Client: The target is a RICIN domain-containing protein from Streptomyces.

Target sequence: MLVKNVLGRAATVALAAAALPMTMSTTASASASANTVHWQNVATSVCLNWEEDWNQSAKLTPVGPCSTSSNVDWSQWREVSVDGKYWTFRPSRYANGGWTNLCLTSYNTVVYLEFCQDGNWWQQWEEIWTPNGWKLQHRGAGDVKGYYLDTDGSHLYTEPRNDGMNQVWK

Starting minibinder sequence: DYDDFDFSNDDELLEQSEKLIEVFQEKLEEDDEKYSDEAKRTFKLLKMMVADAEAGAVDDEEDLKLFKPMIRNHAEAILKVLKQ

Structure prediction before any mutation:
């Protein structure tokens, strides 16, 4: 079981397991409990961002100054559980009657946004707690599986685990 | 003119994508400043995925079910850029 440090993060909701008695008064949908997060790089202070006008085509996710917008927070992500261990990270953008259906994806160390596909390991990430913050380990496949989200402040990629702060996020 | 591309047939996907790559590569060589950084990165990913598929790097049937839609999505995005 992966343990998340909840300091500064939304509490984990363990309820939504089944259709529930009236006393819970919530929908039975597990997706309604998805958390939102920001990921700020500890070494460089840039945020993991998505662009405001995403059109649901495959795009590279940029890094840059954290969003200060009161209308559209392009640094805010919805994290949606796959199985409690792995998560998908999706732009927190509601448009055209629905949430944007893009997932943070990595292929051969390149990080981008792709249409979400159930069961796609290239879109799945594990949050690994460290004393300095979170590392985001890519599930992936092939020679680069299990690499960590990393940035030099200008480029976004995955990298083997190291002790540097460029792959630590808060 | 670009209407002849068809990425819907899984058996022709790689061949169609290779043709698209050749066309877009030529357009980049003519005027790469015409295209956004996003289009160029999408093209880079398409080339990598097609090359890996041709090399047999993704050969498990269940993995291919996930991989081909990713190739198709990138090819369709590049085709859309060409039609602008």
């Amino acid at each position: 079981m992966l343990v998340k440090n909840v300091l500064g993060r939304a509490a984990t909701v363990a309820l939504a397991a089944a259709a529930l008695p009236m006393t819970m008064s919530t929908t039975a949908s597990a997706s309604a409990s998805a958390n939102t997060v920001h990921w700020q790089n500890v070494a460089t202070s840039v945020c993991l961002n998505w662009e405001e006008d995403w059109n649901q085509s495959a795009k590279l996710t940029p890094v840059g100054p954290c969003s200060t917008s009161s209308n559209v927070d392009w640094s805010q992500w919805r994290e949606v559980s796959v199985d409690g261990k792995y998560w998908t990270f999706r732009p927190s953008r509601y448009a055209n009657g629905g949430w944007t259906n893009l997932c943070l994806t990595s292929y051969n160390t390149v990080v981008y946004l792709e249409f979400c596909q159930d069961g796609n390991w290239w879109q799945q990430w594990e949050e690994i707690w460290t004393p300095n913050g979170w590392k985001l380990q890519h599930r992936g496949a092939g020679d680069v599986k299990g690499y960590y989200l990393d940035t030099d402040g200008s480029h976004l990629y995955t990298e083997p685990r190291n002790d540097g702060m460029n792959q630590v996020w808060k | 003119d670009y209407d002849d591309f068809d990425f819907s047939n899984d058996d022709e996907l790689l061949e169609q994508s290779e043709k698209l790559i050749e066309v877009f590569q030529e357009k980049l060589e003519e005027d790469d400043e015409k295209y956004s950084d996003e289009a160029k990165r999408t093209f880079k990913l398409l080339k990598m995925m097609v090359a890996d598929a041709e090399a047999g790097a993704v050969d498990d049937e269940e993995d291919l079910k996930l991989f081909k839609p990713m190739i198709r999505n990138h090819a369709e995005a590049i085709l859309k850029v060409l039609k602008q």

Consultant: Every structure and change in binding here is a prediction, not a measurement.

Client: If Asp52Ser is made in the binder, does binding suffer?

Consultant: Yes, predicted binding suffers badly. Binder Asp52 hydrogen-bonds to target Tyr107 and Asn108, and with serine no reliable pose emerges. Serine may be too short to replace those bonds.

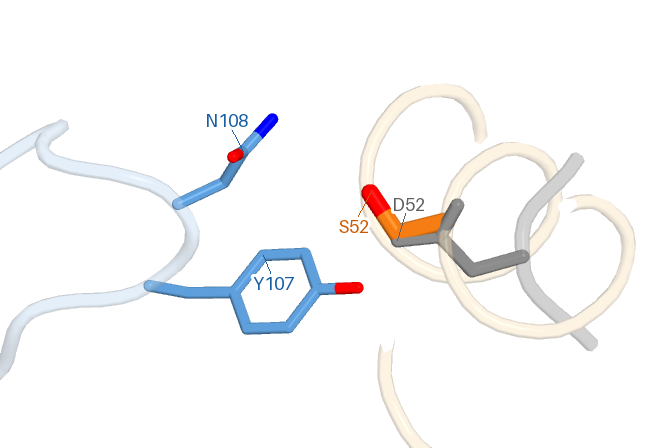
Asp52Ser, with the old side chain gray, the new one orange, and target Tyr107 and Asn108 blue. Only one of the repeated predictions is pictured each time, with dashes for its possible hydrogen bonds; the text counts only contacts that most of the models share.

Client: I'm thinking about Thr42Ala. Worth it?

Consultant: Probably, yes. A gain is predicted, making this the reference, the design that subsequent swaps build on and are compared with. Both side chains only graze target Ala58, so the contacts don't explain it.

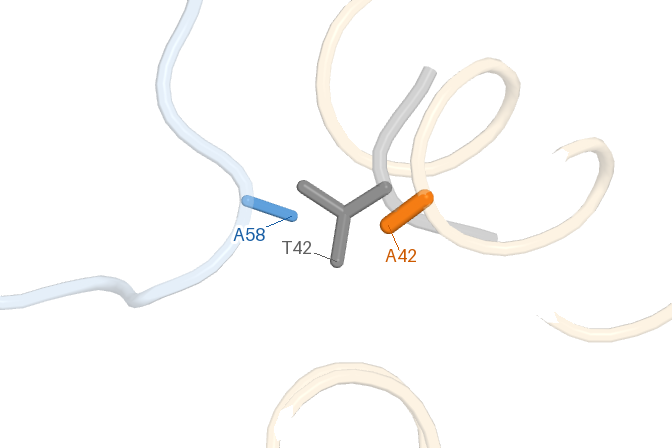
Thr42Ala beside target Ala58.

Client: Which direction does binding move with Glu38Asn + Arg41Leu?

Consultant: Sharply upward in the prediction, so this becomes the reference. Asn38 hydrogen-bonds to the backbone of target Leu60, which glutamate hardly reached. Arg41 lay against target Leu60 and Val110; leucine rests on target Lys59 and Leu60. Binder Met48 also gains contacts. Either swap could be responsible.

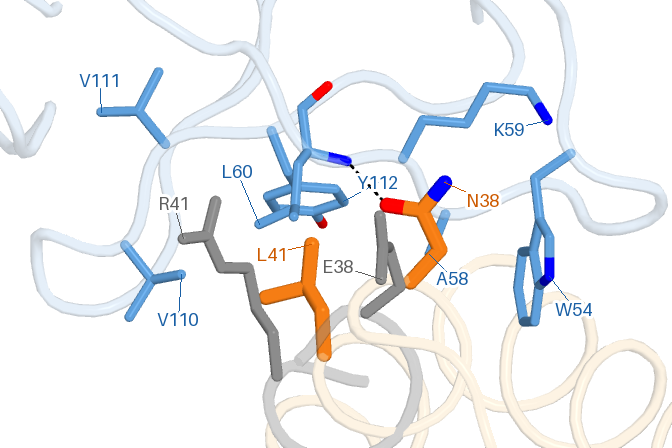
Glu38Asn + Arg41Leu near target Lys59, Leu60 and Val110.

Client: Would Leu41Lys hurt binding?

Consultant: Yes, a large loss is expected. Lysine keeps target Leu60 and bonds to the backbone of target Val111, but leaves target Lys59. A positive charge may be unwelcome near that lysine.

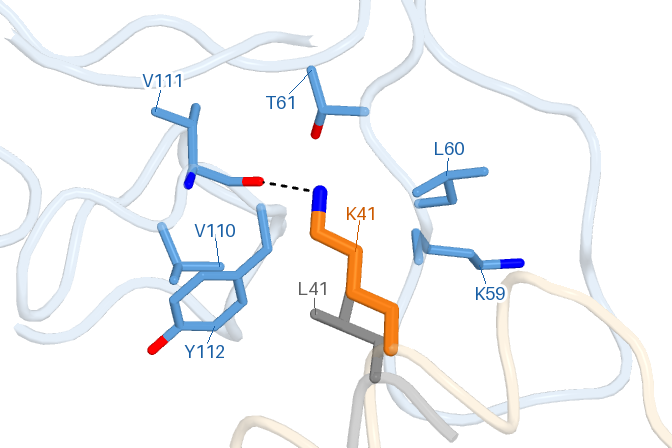
Leu41Lys near target Lys59, Leu60 and Val111.

Client: Is Met70His worth making?

Consultant: Probably not; binding is predicted to fall. Methionine lies against target Glu114 and Trp122. Histidine adds hydrogen bonds to target Glu114, Gln117 and Asn120, but contacts disappear elsewhere, including binder Asn38's bond, which may outweigh them.

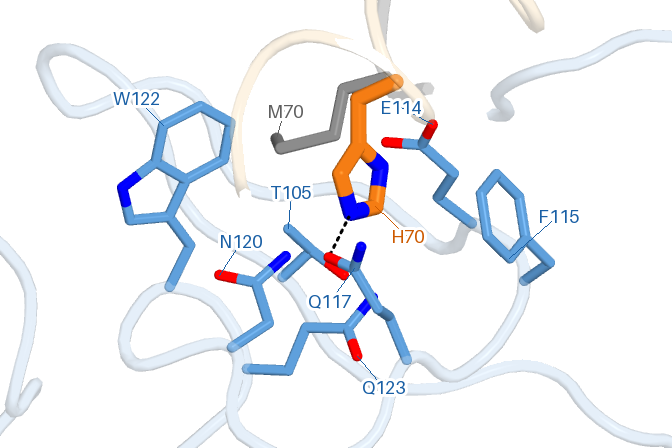
Met70His among target Glu114, Gln117, Asn120 and Trp122.

Client: Where does Asp52Ile + Met70Arg take binding?

Consultant: Far downward, as modelled. Arg70 forms a salt bridge with target Glu114, but Ile52 loses the bonds to target Tyr107 and Asn108. The binder shifts, and its Leu45 and Met48 leave target Val110.

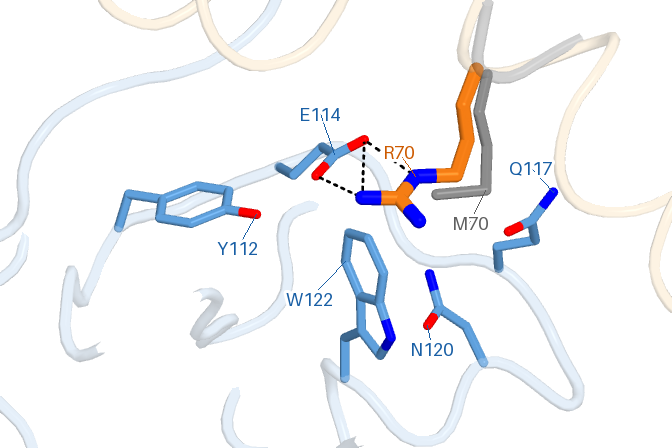
Met70Arg near target Glu114 and Trp122, with the old binder laid onto the new pose.

Client: Would binding suffer with Leu41Phe + Leu45Tyr?

Consultant: Yes, the predicted loss is severe, with no dependable pose. Leu41 fits against target Lys59 and Leu60, and Leu45 against target Val110 and Tyr112. One or both rings may be too bulky.

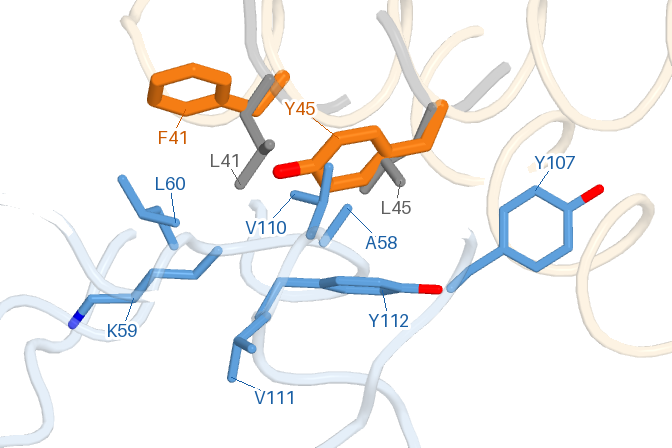
Leu41Phe + Leu45Tyr near target Lys59, Leu60, Val110 and Tyr112.

Client: Is Asp63Gln worth a try?

Consultant: Probably, yes. Predicted binding improves, and this becomes the reference. Aspartate only brushes target Trp122. The longer, neutral glutamine hydrogen-bonds to the target backbone at Gly119 and Trp121 and nestles against target Trp121, Trp122 and Ala141, which likely explains the gain.

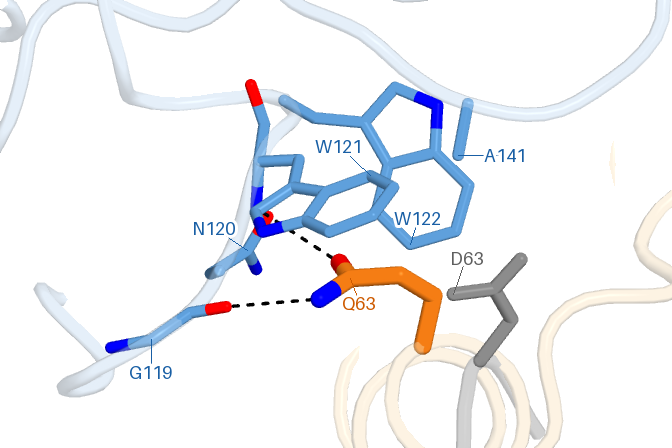
Asp63Gln beside target Gly119, Trp121, Trp122 and Ala141.

Client: Which way does binding go with Ala42Thr + Phe67Leu?

Consultant: Nowhere; the prediction stays about flat. Phe67 touches target Tyr107 and Trp122, while leucine keeps only the tyrosine. Binder position 42 hardly meets the target either way. The swaps could be harmless or could cancel out.

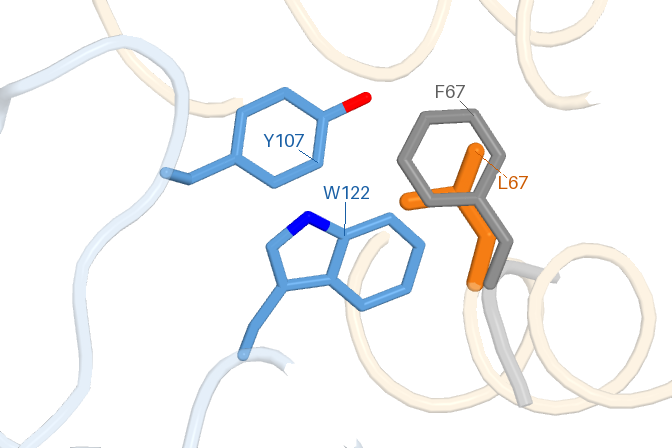
Phe67Leu with target Tyr107 and Trp122.

Client: If Asp52Val + His74Leu is made, does binding weaken?

Consultant: Yes, greatly in the prediction, and the pose becomes uncertain. These nonpolar side chains cannot replace Asp52's hydrogen bonds to target Tyr107 and Asn108, or His74's to target Ser57 and Glu114.

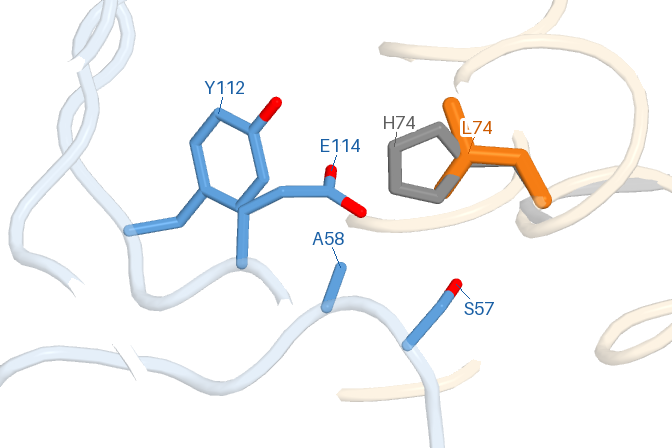
His74Leu near target Ser57 and Glu114, with the variant laid onto the earlier design's pose.

Client: Would Gln63Arg + His74Lys pay off?

Consultant: Not for binding; little change is expected. Arg63 trades glutamine's backbone bonds for one to target Gly140. Lys74 replaces histidine's hydrogen bonds with a salt bridge to target Glu114, still touching target Ala58 and Tyr112. The trades seem to balance.

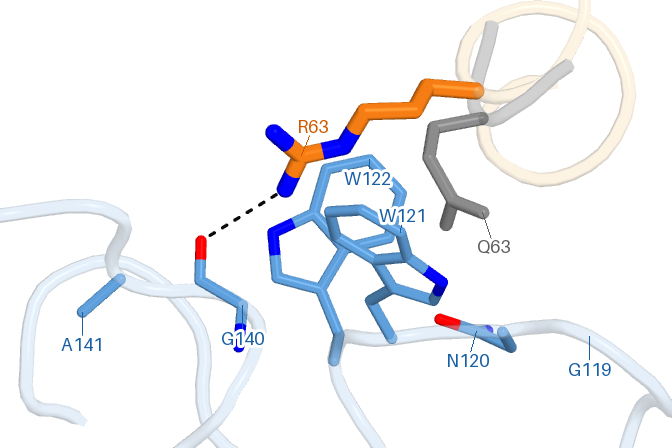
Gln63Arg near target Gly119, Trp121, Trp122 and Gly140.

Client: How does binding move with Ala39Ser + Met70Gln?

Consultant: Steeply downward, by prediction. Binder position 39 skims target Gln56 either way, while Gln70 gives up methionine's snug fit on target Trp122. That is a plausible cause, though neither swap is isolated.

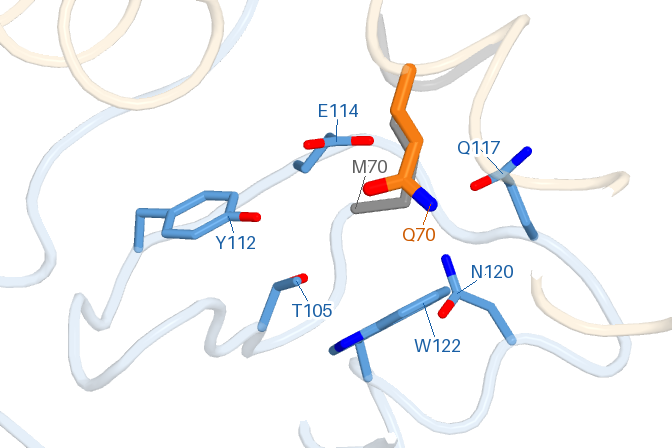
Met70Gln near target Glu114 and Trp122.

Client: Does Ala42Met + Asn73His cost any binding?

Consultant: Yes, a large drop is computed. Met42, like alanine, scarcely reaches target Ala58. His73 engages target Ser57 and Phe115 but loses asparagine's hydrogen bond to target Glu114. That loss or methionine's bulk could be to blame.

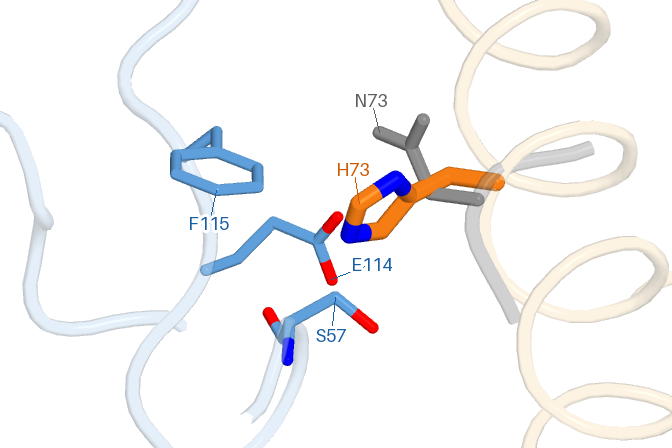
Asn73His with target Ser57, Glu114 and Phe115.

Client: What about Ala42Thr alone? Worth it?

Consultant: Probably not; predicted binding falls. Contact with target Ala58 stays marginal, but binder Leu41 loses target Lys59, and binder His74 its bond to target Glu114. Alanine may let the helices seat better. This also suggests Phe67Leu offsets threonine's cost in the earlier pair.

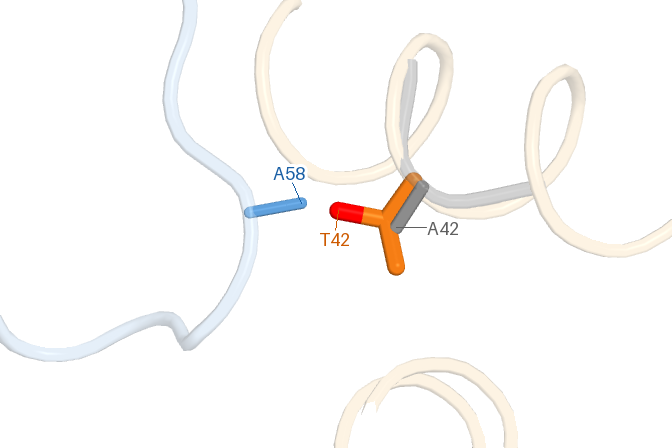
Ala42Thr beside target Ala58.

Client: Which direction with Asn38Arg + Phe67Tyr?

Consultant: Far downward, in the prediction. Arg38 loses the bond to target Leu60's backbone and puts positive charge near target Lys59. Tyr67 keeps phenylalanine's contacts and adds a hydrogen bond to target Tyr107. Either swap may contribute.

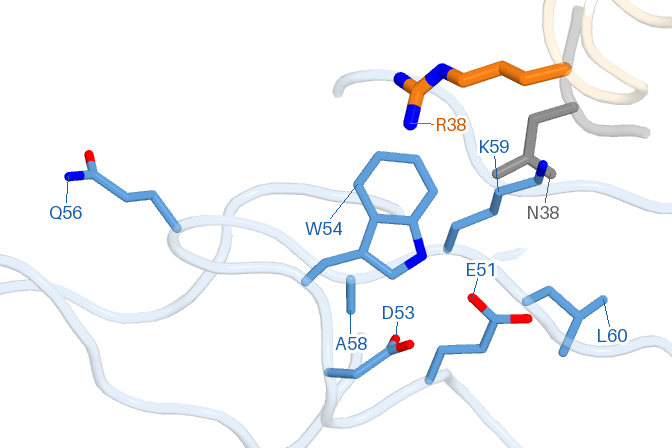
Asn38Arg near target Lys59 and Leu60.

Client: If Phe67Leu + Pro69Gln is made, does binding suffer?

Consultant: No, predicted binding actually improves, and this becomes the reference. Leu67 here keeps both target Tyr107 and Trp122, and Gln69 settles against target Gln117, which proline only skirted. Binder Asn38 loses its backbone bond but meets target Lys59. The earlier comparison hints that leucine helps, though each swap's share here is unknown.

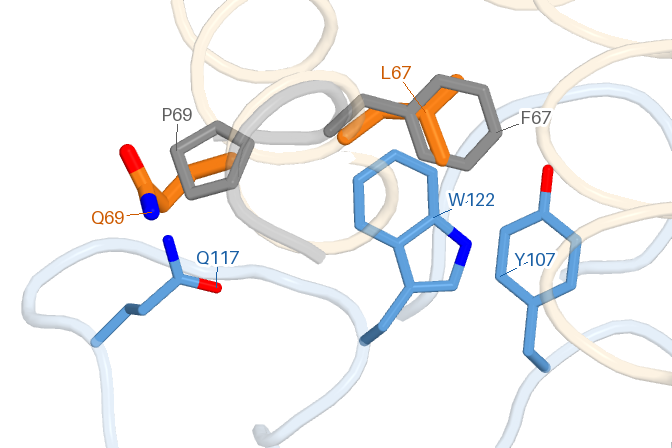
Phe67Leu + Pro69Gln with target Tyr107, Gln117 and Trp122.

Client: I'm considering Val58Ile. Worth it?

Consultant: Not for binding; no real change is expected, so the reference stands. In this binder loop, isoleucine keeps target Trp122 and reaches target Ala141, but binder Gln63 loses that same alanine, perhaps an even exchange.

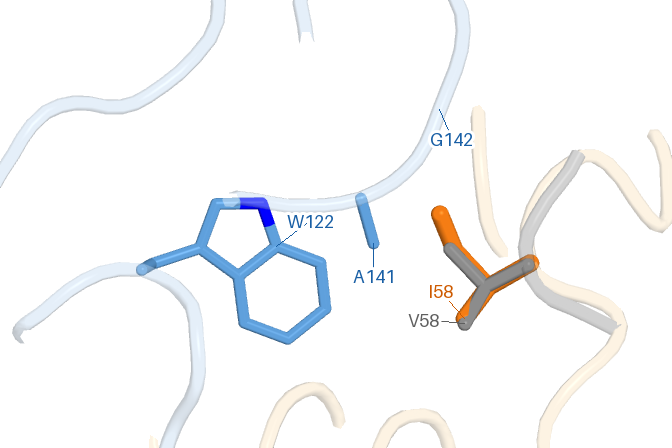
Val58Ile near target Trp122 and Ala141.

Client: Which design comes out best overall?

Consultant: The current reference, carrying Glu38Asn + Arg41Leu + Thr42Ala + Asp63Gln + Phe67Leu + Pro69Gln. It is predicted to bind far better than the start, with a confidently modelled interface.

Final sequence: DYDDFDFSNDDELLEQSEKLIEVFQEKLEEDDEKYSDNAKLAFKLLKMMVADAEAGAVDDEEQLKLLKQMIRNHAEAILKVLKQ

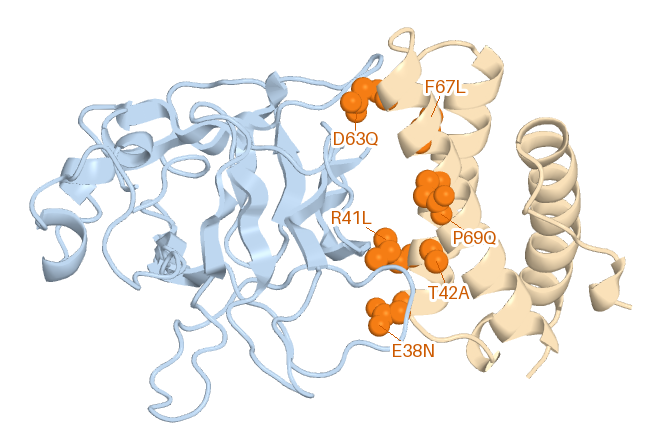
The final complex, with the target pale blue, the binder pale orange, and side chains that differ from the start as orange spheres.

Client: So what does this target want from a binder?

Consultant: On the binder's second helix, the predictions favor Asn38 together with Leu41 by the target's Lys59 loop, and a small alanine at 42. Binder Leu45, Met48 and Met49 cover the target surface from Tyr107 to Tyr112, while binder Asp52 hydrogen-bonds to target Tyr107.

On the third helix, they favor Gln63 reaching the target backbone, nonpolar Leu67 and Met70 against target Trp122, and Leu66 and Gln69 by target Gln117. Binder position 74 appears to suit a polar partner for target Glu114, histidine or possibly lysine.

They disfavor lysine at binder position 41, aromatic rings at 41 and 45 together, and every variant here that replaces Asp52 or Met70. An added hydrogen bond or salt bridge is no assurance of better predicted binding when existing contacts are lost.